Client: One helical tyrosine of the target sits ringed by residues from both antibody chains. The target is an ArsR family transcriptional regulator from a Paracoccaceae bacterium, and the binder is an Fv.

Target sequence: MSRPETDHIARLSFAMGHPRRVALFDLLSARPETGNSLAALENASKIPRASLIYHLRRMESVGLVRRRAKGSSTELTLVRSALSPLKSAVASRACGTLSAGIQPPKLKVYT

Starting design: VH: EVQLVESGGNLVQPGGSLRLSCEVSGFTISSYLMSWVRQAPGQGLEWLSIIPESRFSLYAESVKDRFTISRPDSKNTLYLQMNSLRAEDTGTYFCARIRYYFSESMDVWGQGTTVTVSS VL: DIQMTQSPSSLSASVGDRVTITCQASQDISRYLNWYQQKPGKAPKLLIYGASSLHTGVSSKFSGSGSGTHFTLTISSLQPEDIATYYCQQDYDPPQSFGGGTKVEIK

This is the structural model for those sequences.
Amino acid sequence: MSRPETDHIARLSFAMGHPRRVALFDLLSARPETGNSLAALENASKIPRASLIYHLRRMESVGLVRRRAKGSSTELTLVRSALSPLKSAVASRACGTLSAGIQPPKLKVYT
Amino acid sequence: EVQLVESGGNLVQPGGSLRLSCEVSGFTISSYLMSWVRQAPGQGLEWLSIIPESRFSLYAESVKDRFTISRPDSKNTLYLQMNSLRAEDTGTYFCARIRYYFSESMDVWGQGTTVTVSS
Amino acid sequence: DIQMTQSPSSLSASVGDRVTITCQASQDISRYLNWYQQKPGKAPKLLIYGASSLHTGVSSKFSGSGSGTHFTLTISSLQPEDIATYYCQQDYDPPQSFGGGTKVEIK
Repeated sequence: MSRPETDHIARLSFAMGHPRRVALFDLLSARPETGNSLAALENASKIPRASLIYHLRRMESVGLVRRRAKGSSTELTLVRSALSPLKSAVASRACGTLSAGIQPPKLKVYT
Repeated sequence: EVQLVESGGNLVQPGGSLRLSCEVSGFTISSYLMSWVRQAPGQGLEWLSIIPESRFSLYAESVKDRFTISRPDSKNTLYLQMNSLRAEDTGTYFCARIRYYFSESMDVWGQGTTVTVSS
Repeated sequence: DIQMTQSPSSLSASVGDRVTITCQASQDISRYLNWYQQKPGKAPKLLIYGASSLHTGVSSKFSGSGSGTHFTLTISSLQPEDIATYYCQQDYDPPQSFGGGTKVEIK
């Protein structure tokens, strides 16, 4: 795996590695086609607007969330395919451990 | 080598304005979240502001509407514009780099620049 | 906003002592807690991130533990170079507030 792929997987893991961002992921997953206004997400999540924008920007920075203009408003949508690199990295390591008794790989914060 | 160097601290009168600069070297500022933290004489650290990669910024309530953090695209420099200064704004001002994708800890700090607000 | 309460505000201990500093959050912040060391007249330095992870280049004499609302920083054997003020900071949610600090001195 190249260094750019490894770095991207780490950034994806970090973007998902927060309770509020997992909650936003779940809310956005429930309505993947229609998107959500910022106001609707604020109301559903009960996250204060400033904090909500902060967390959404963290998810946008890795491609998990996209903003789209819709008429005079903006909608926020989940980009499901953005998680594919992380899914593949976890799956390949889990599959490769069967014959050796090796535990599946764990996602970690690197330093 | 990664370094942050603050400048622009000075003596100012109440109601005055001051602009602090933080020049970075050893990394591209747009790849990180950046923050300002201050410390009044003999006191603890106070988080002031954060600016992510976008044109979005957040502020502590104590400085909201008076201070502006900025990070111009054409420069490798962070700024803090401070308006309507008060005596309680006296202190040492640090810029800090925030790790983007392993933690949001402040892993690199400048040496600080001192602001004194008195008549 | 999330408030961070550090205790004690100051302490004195002998060279070689094990020192423990505590930090309490006003709400559950999971493991989103950092520890910093600030020596007199200097900028803070990151010691611990993610409650228990040692920052690169930091001595293993420092260790962190806790999750949720209660956190500790331990210095296994206090030495003169460890005279400093230690701060916790939450990075769970903005504003990413600091604790009030713990000043550590040698008897």

Consultant: That is Tyr54. Target residues have no prefix, H: and L: mark the binder's heavy and light chains, and numbering is sequential along each chain. Every structure and binding verdict here is a computed prediction, not a measurement.

Client: H:Ser103 in CDR-H3 only grazes Phe14. Will the target be bound less tightly after H:S103I?

Consultant: Yes, less tightly, by prediction, so the start remains the running best. The variant has no reliable pose to explain why.

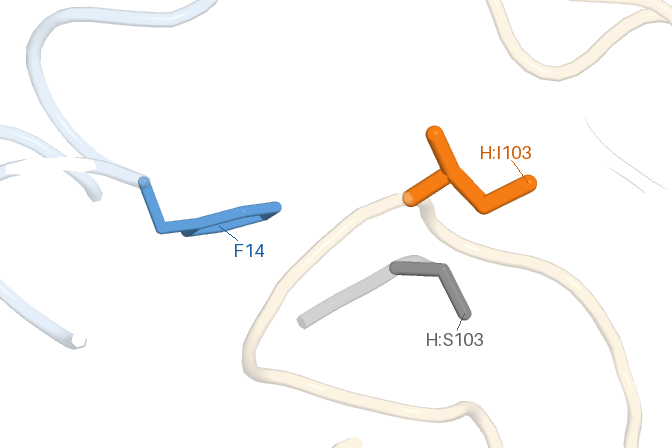
H:S103I beside Phe14, with the old side chain gray, the new one orange and target residues blue. Dashes in these pictures mark polar contacts in a single prediction; the text goes by what most predictions agree on, which may be fewer bonds.

Client: L:Tyr92 in CDR-L3 lies against His18 and Pro19, and its backbone hydrogen-bonds to His18. Is the effect of L:Y92D with H:S103T on affinity positive, negative, or null?

Consultant: Strongly negative in the model, and neither is kept. The pose is uncertain. Losing the aromatic cover over His18 and Pro19 may hurt, but the mutations cannot be separated.

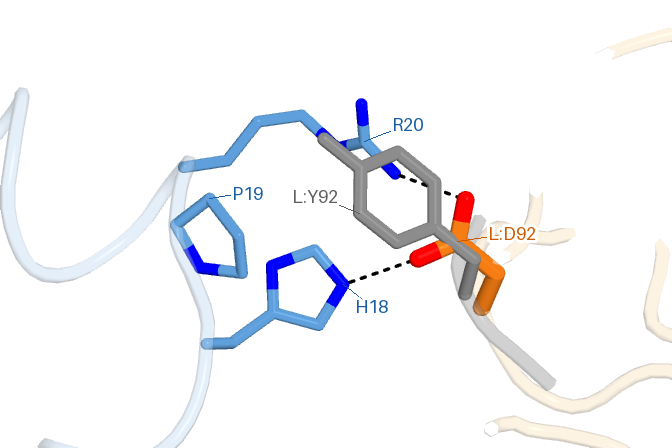
L:Y92D with His18, Pro19 and Arg20.

Client: H:Ile50 contacts Tyr54, H:Tyr101 hydrogen-bonds to Asp7 and leans on Arg11, and framework L:Tyr49 has no consistent partner. Could H:I50Y, H:Y101S, H:S103E and L:Y49R give the binder a tighter hold?

Consultant: No, a looser hold is predicted, and all are dropped. Serine may fall short of Asp7, or tyrosine may crowd Tyr54, but without a dependable pose these are guesses.

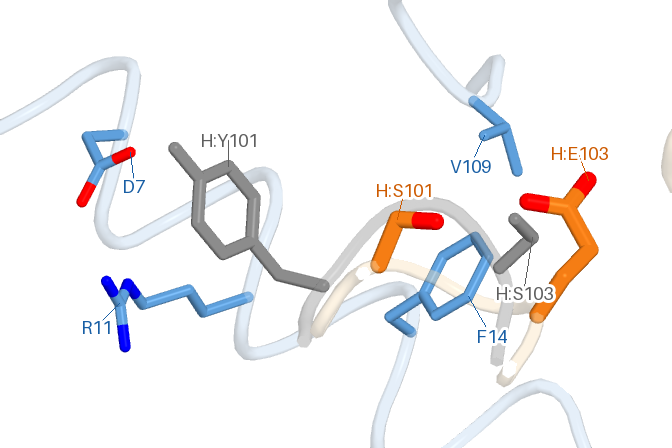
H:Y101S and H:S103E laid onto the earlier design's pose, with Asp7, Arg11 and Phe14.

Client: H:Tyr100 touches Arg11 and hydrogen-bonds to Arg58 and Ser61. L:Tyr32 bonds to the backbone of Gly17 and His18, and L:Pro94 rests on Ser51 and Tyr54. Tell me whether H:Y100D, H:S103D, L:Y32F and L:P94N leave binding better or worse.

Consultant: Far worse, as computed, so the start stays. No trustworthy pose emerges, though altering three contact residues together plausibly removes too much support.

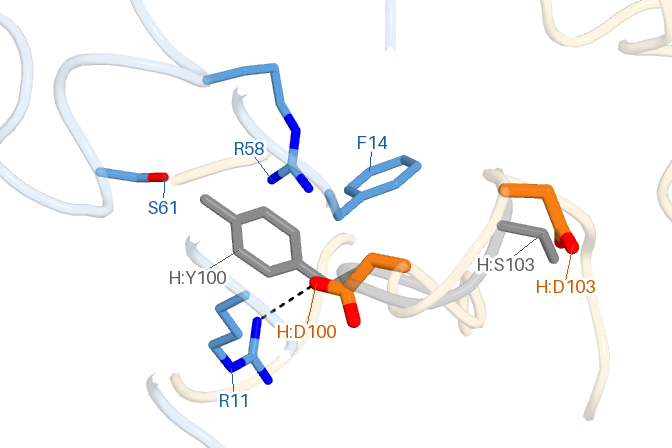
H:Y100D and H:S103D with Arg11, Phe14, Arg58 and Ser61.

Client: Neither L:Ser30 in CDR-L1 nor L:Tyr49 keeps contact with the target. Is the variant with L:S30Y and L:Y49Q worse at binding than the running best?

Consultant: No, it is predicted to be better and becomes the running best. L:Tyr30 reaches Pro19, while L:Gln49 stays unengaged. Aromatic faces pair well with proline rings, so the tyrosine may contribute, though neither mutation appears alone.

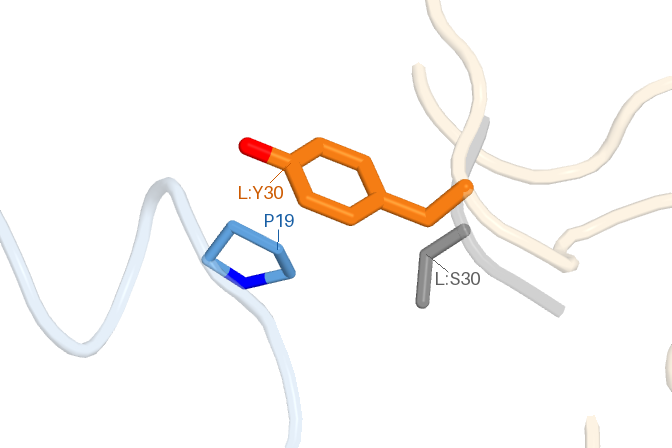
L:S30Y beside Pro19.

Client: H:Leu33 in CDR-H1 lies against Arg58, while H:Tyr101 bonds to Asp7 and now touches Ala10. I propose that H:L33S with H:Y101F would impair recognition. True?

Consultant: True, predicted recognition is badly impaired, and both are discarded. H:Ser33 hydrogen-bonds to Arg58 and H:Glu53 gains a salt bridge to it, but H:Tyr100 comes away from that arginine, and H:Phe101 keeps only Ala10. The lost packing and Asp7 bond may outweigh the gains.

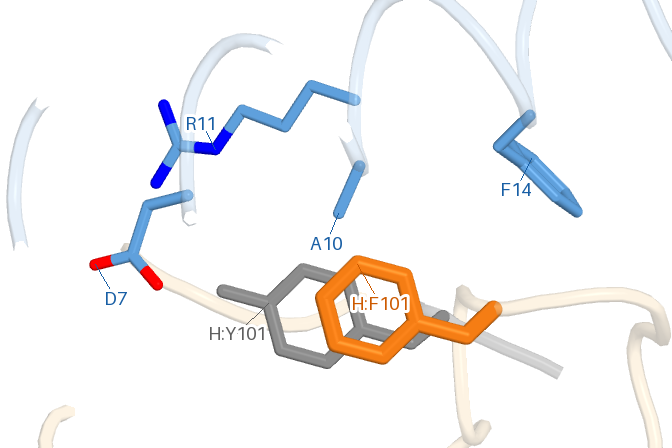
H:Y101F with Asp7, Ala10, Arg11 and Phe14.

Client: H:Phe102 in CDR-H3 now just brushes Phe14. Will the target be bound less tightly after H:F102H?

Consultant: No, about equally tightly in the model, so the running best stands. Histidine brushes Phe14 too, suggesting that little depends on this ring.

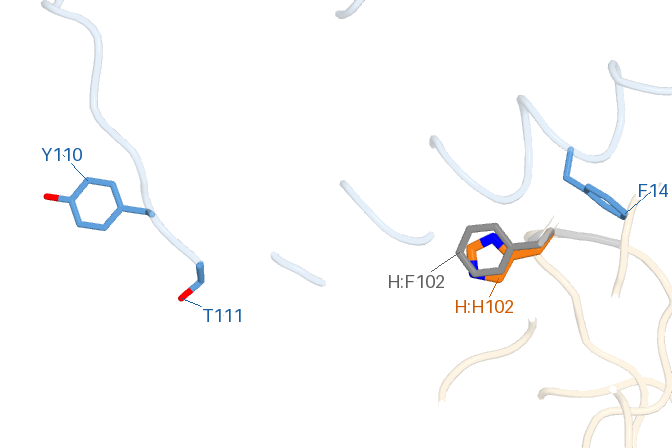
H:F102H with Phe14, Tyr110 and Thr111.

Client: Take H:Leu33 on Arg58, H:Tyr101 on Asp7 and Ala10, and the two residues skimming Phe14. Is the effect of H:L33Q, H:Y101M, H:F102V and H:S103D on affinity positive, negative, or null?

Consultant: Positive, by prediction, and all four carry forward. H:Gln33 hydrogen-bonds to Arg58, which also gains a salt bridge from H:Glu53. H:Met101 spreads across Ala10, Arg11 and Phe14, while H:Val102 and H:Asp103 stay marginal. H:Tyr100 trades its packing against Arg11 and Arg58 for a bond to Asp7, and H:Phe56 leaves Ile53. Flexible methionine may suit this helix face while a neighbour takes over Asp7, but the credit belongs to the set.

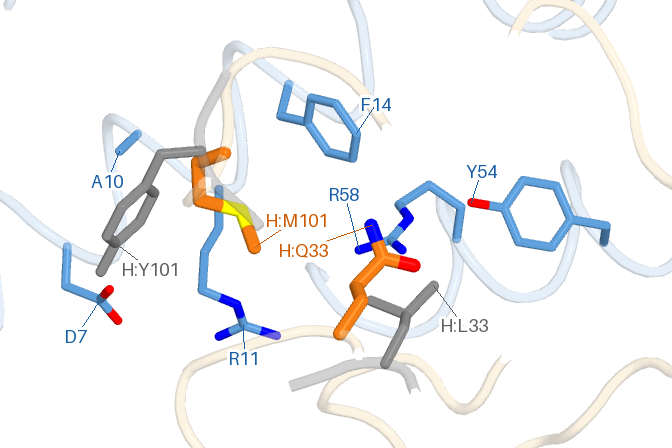
H:Y101M and H:L33Q with Ala10, Arg11, Phe14, Tyr54 and Arg58.

Client: L:Pro95 in CDR-L3 makes no lasting contact. Could L:P95K give the binder a tighter hold?

Consultant: Yes, a tighter hold is expected, and this becomes the running best. Lysine itself only grazes Ser51. Elsewhere H:Pro52 gains contact with Tyr54, H:Phe56 with Ile53 and H:Leu58 with Ala50. A salt bridge from H:Glu53 to Arg11 goes, as does packing of H:Met101 against Ala10 and L:Asp93 against Arg20. The benefit is probably indirect: replacing proline may let the loop relax and the interface resettle.

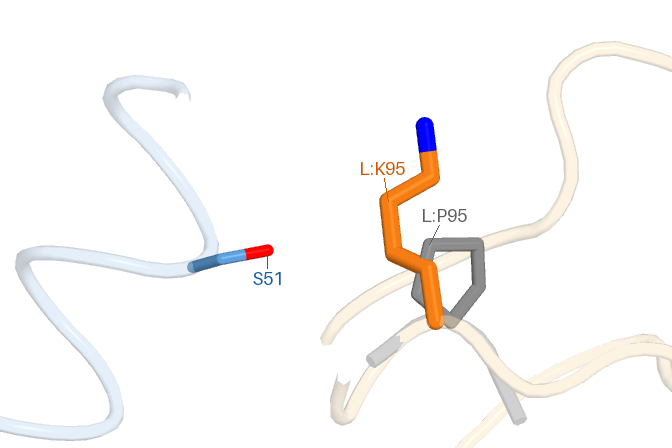
L:P95K beside Ser51.

Client: L:Tyr92 now covers His18, Pro19 and Arg20. Tell me whether L:Y92N leaves binding better or worse than the running best.

Consultant: Worse, as modelled, so tyrosine stays. Asparagine keeps the backbone bond to His18 and adds another hydrogen bond to it, but apparently that cannot replace the ring's broad contact.

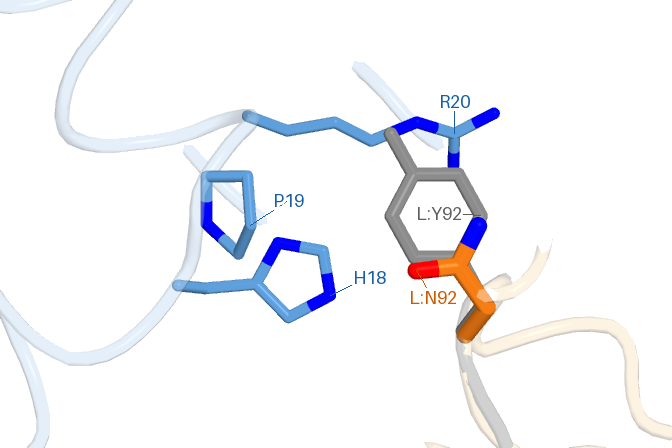
L:Y92N with His18, Pro19 and Arg20.

Client: H:Pro52 meets Tyr54, L:Pro94 meets Ser51 and Tyr54, and L:Arg31 and L:Gly50 have no regular partners. Is the variant with H:P52Q, L:R31Q, L:G50Q and L:P94F worse at binding?

Consultant: Yes, it is predicted to be much worse and is set aside. The binder adopts a different pose, with H:Gln52 at Phe14 and L:Phe94 against Phe14, Ala15, Arg58 and Val62. Larger side chains may not fit where the prolines flank Tyr54.

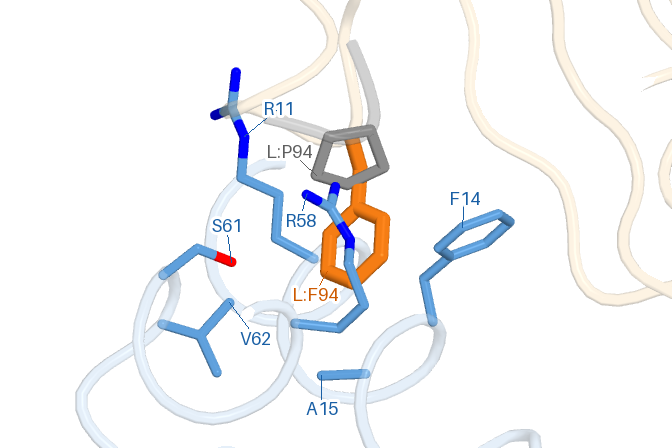
L:P94F with Phe14, Ala15, Arg58 and Val62, the old binder laid onto the new pose.

Client: H:Met101 lies over Arg11 and Phe14, and L:Asp93 forms a salt bridge with Arg20 and a hydrogen bond with Ser51. Suppose I say H:M101Y with L:D93E would impair recognition. True?

Consultant: True, the predicted impairment is large, and neither is kept. Both new residues retain the same partners, so the contacts do not explain the drop.

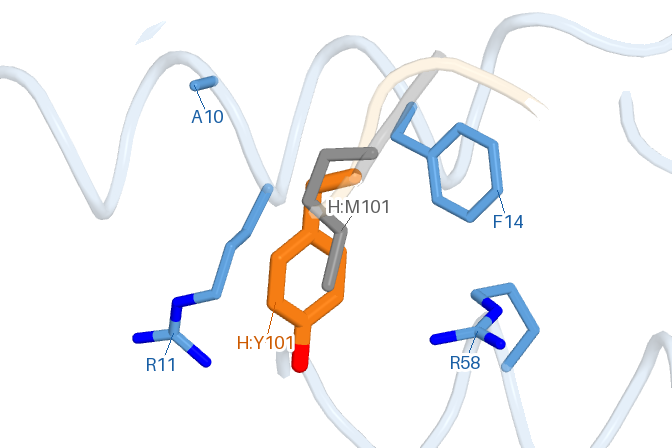
H:M101Y with Ala10, Arg11, Phe14 and Arg58.

Client: H:Phe56 in CDR-H2 covers Ala50, Ile53 and Arg57. H:Ile50 skims Tyr54, L:Ser53 skims Thr111, and L:Asp93 holds Arg20 and Ser51. Will the target be bound less tightly after H:I50V, H:F56G, L:S53T and L:D93N?

Consultant: Yes, far less tightly by prediction, so the running best is unchanged. H:Gly56 hardly reaches Arg57, both light touches vanish, and L:Asn93 offers hydrogen bonds without a salt bridge. H:Gln33 loses its Arg58 bond, though L:Pro94 gains His55. Removing both a ring and a charge is a likely cause.

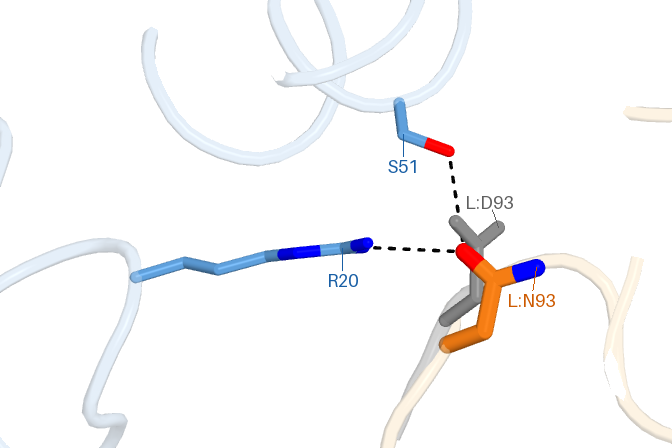
L:D93N with Arg20 and Ser51.

Client: H:Glu104 in CDR-H3 hydrogen-bonds to Tyr54, and L:Ser53 still skims Thr111. Is the effect of H:E104Y with L:S53E on affinity positive, negative, or null?

Consultant: Negative, as computed, and both are dropped. H:Tyr104 contacts Phe14 and Tyr54 and bonds to Arg21, H:Glu53 pairs with Arg57, and L:Glu53 is unengaged. However, the Tyr54 hydrogen bond goes, along with those from H:Gln33 to Arg58, H:Tyr100 to Asp7 and L:Tyr32 to Gly17. The bulky ring may push these partners out of alignment.

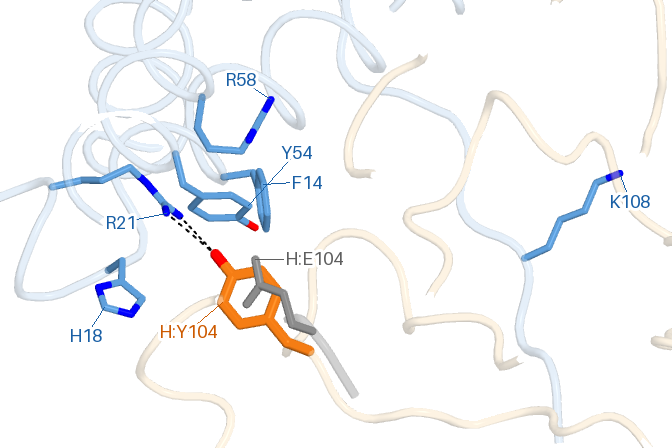
H:E104Y with Phe14, Arg21, Tyr54 and Arg58.

Client: H:Tyr100 bonds to Asp7 and L:Tyr32 to the Gly17 backbone, while H:Val102 grazes Phe14 and L:Arg31 has no firm contact. Could H:Y100F, H:V102Y, L:R31L and L:Y32F tighten the hold?

Consultant: No, the modelled hold is looser, and none carries forward. L:Phe32 still covers His18 and Pro19, but both hydrogen bonds disappear with the hydroxyls, which probably matters. H:Tyr102 only brushes Phe14 and Lys108, L:Leu31 finds no partner, and H:Met101 exchanges Phe14 for Ala10.

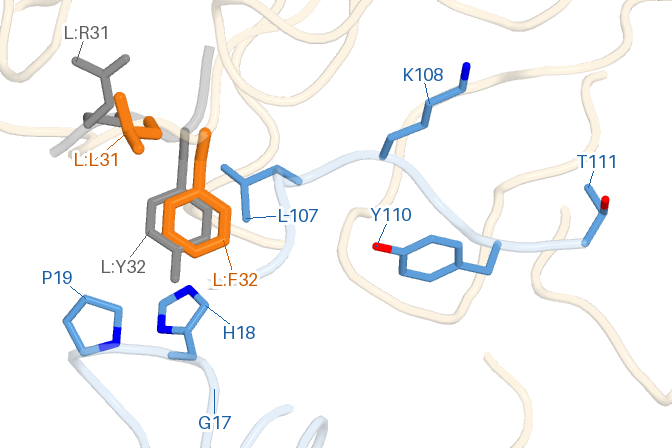
L:Y32F and L:R31L with Gly17, His18, Pro19 and Lys108.

Client: H:Leu58 in CDR-H2 sits against Ala50 and Tyr54. Tell me whether H:L58F leaves binding better or worse.

Consultant: Worse, by prediction, so leucine stays. Phenylalanine touches the same residues, leaving the cause unclear, though a rigid ring may fit less comfortably.

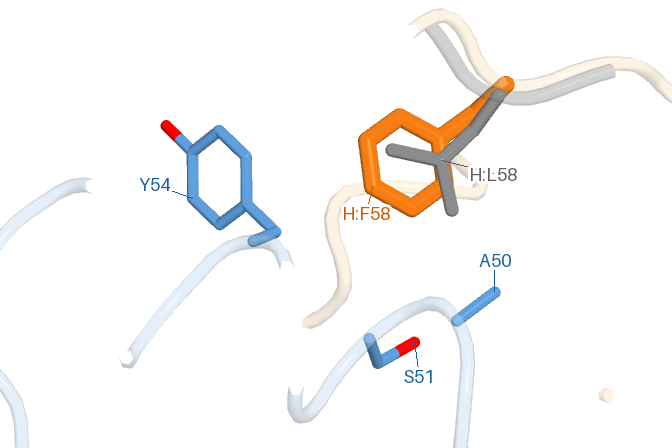
H:L58F with Ala50, Ser51 and Tyr54.

Client: H:Phe56 spans Ala50, Ile53 and Arg57, H:Tyr100 holds Asp7, and L:Gly50 and L:Ser52 in CDR-L2 are unengaged. Is the variant with H:F56M, H:Y100L, L:G50T and L:S52T worse at binding than the running best?

Consultant: Yes, it is worse in the model and is not kept. H:Met56 retains only Arg57, and neither H:Leu100 nor the threonines engage the target. A new salt bridge from H:Glu104 to Arg58 seemingly cannot offset the lost packing and Asp7 bond.

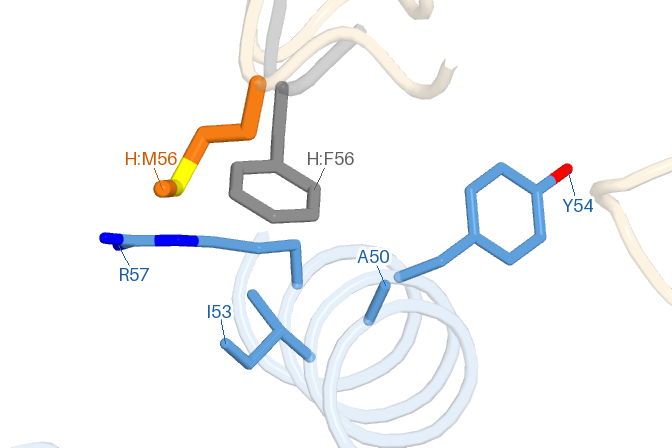
H:F56M with Ala50, Ile53, Tyr54 and Arg57.

Client: L:Tyr92 still lies across His18, Pro19 and Arg20. My claim is that L:Y92Q would impair recognition. True?

Consultant: True, predicted recognition is severely impaired, and tyrosine stays. Glutamine preserves only the backbone bond to His18. As with aspartate and asparagine here, a smaller polar side chain seems unable to stand in for the ring.

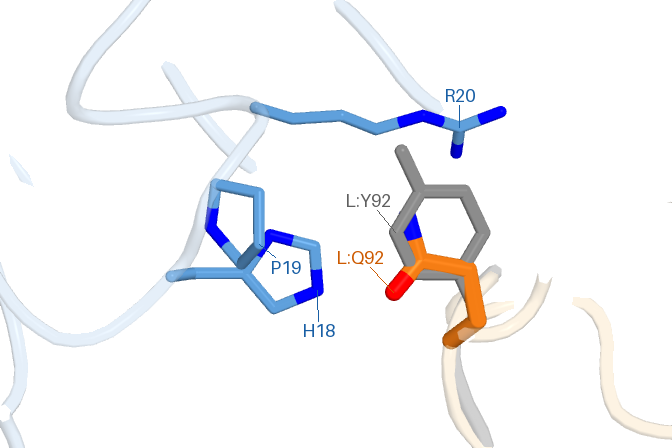
L:Y92Q with His18, Pro19 and Arg20.

Client: Which design is best overall?

Consultant: The one carrying H:L33Q, H:Y101M, H:F102V, H:S103D, L:S30Y, L:Y49Q and L:P95K. It is predicted to bind far better than the start, with a confidently modelled interface.

Final design: VH: EVQLVESGGNLVQPGGSLRLSCEVSGFTISSYQMSWVRQAPGQGLEWLSIIPESRFSLYAESVKDRFTISRPDSKNTLYLQMNSLRAEDTGTYFCARIRYMVDESMDVWGQGTTVTVSS VL: DIQMTQSPSSLSASVGDRVTITCQASQDIYRYLNWYQQKPGKAPKLLIQGASSLHTGVSSKFSGSGSGTHFTLTISSLQPEDIATYYCQQDYDPKQSFGGGTKVEIK

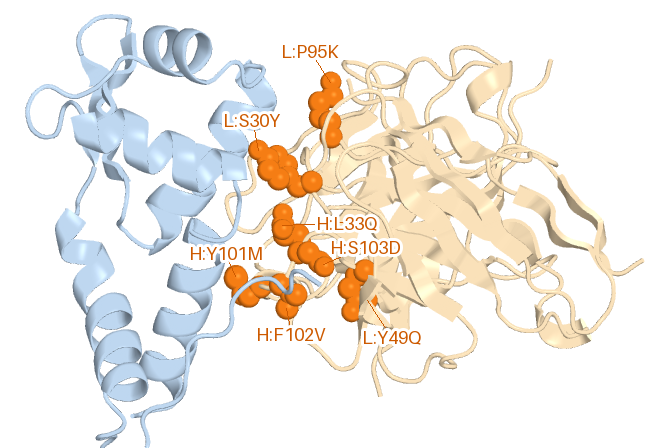
The whole final complex, with the target pale blue, the binder pale orange and side chains that differ from the start as orange spheres.

Client: What does this target want from a binder?

Consultant: Around Tyr54, the predictions favor compact nonpolar side chains at H:Pro52, H:Leu58 and L:Pro94, with hydrogen bonds from H:Gln33 and H:Glu104. Nearby, Arg58 takes the polar partners H:Gln33 and H:Glu53, and the ring of H:Phe56 covers Ala50, Ile53 and Arg57.

From Gly17 to Arg20, they favor the aromatic faces of L:Tyr30, L:Tyr32 and L:Tyr92, the last supported by single mutations, plus the short acid L:Asp93 for Arg20 and Ser51. On the helix bearing Asp7, they favor the hydroxyl of H:Tyr100 and flexible H:Met101 over Arg11 and Phe14. L:Lys95 is preferred to proline despite scant contact.

They argue against small polar replacements for L:Tyr92 and phenylalanine in place of H:Leu58. Less certainly, since those mutations come in groups, they also discourage extra bulk around Tyr54, shrinking H:Phe56, altering L:Asp93, and removing the hydroxyls of H:Tyr100 and L:Tyr32.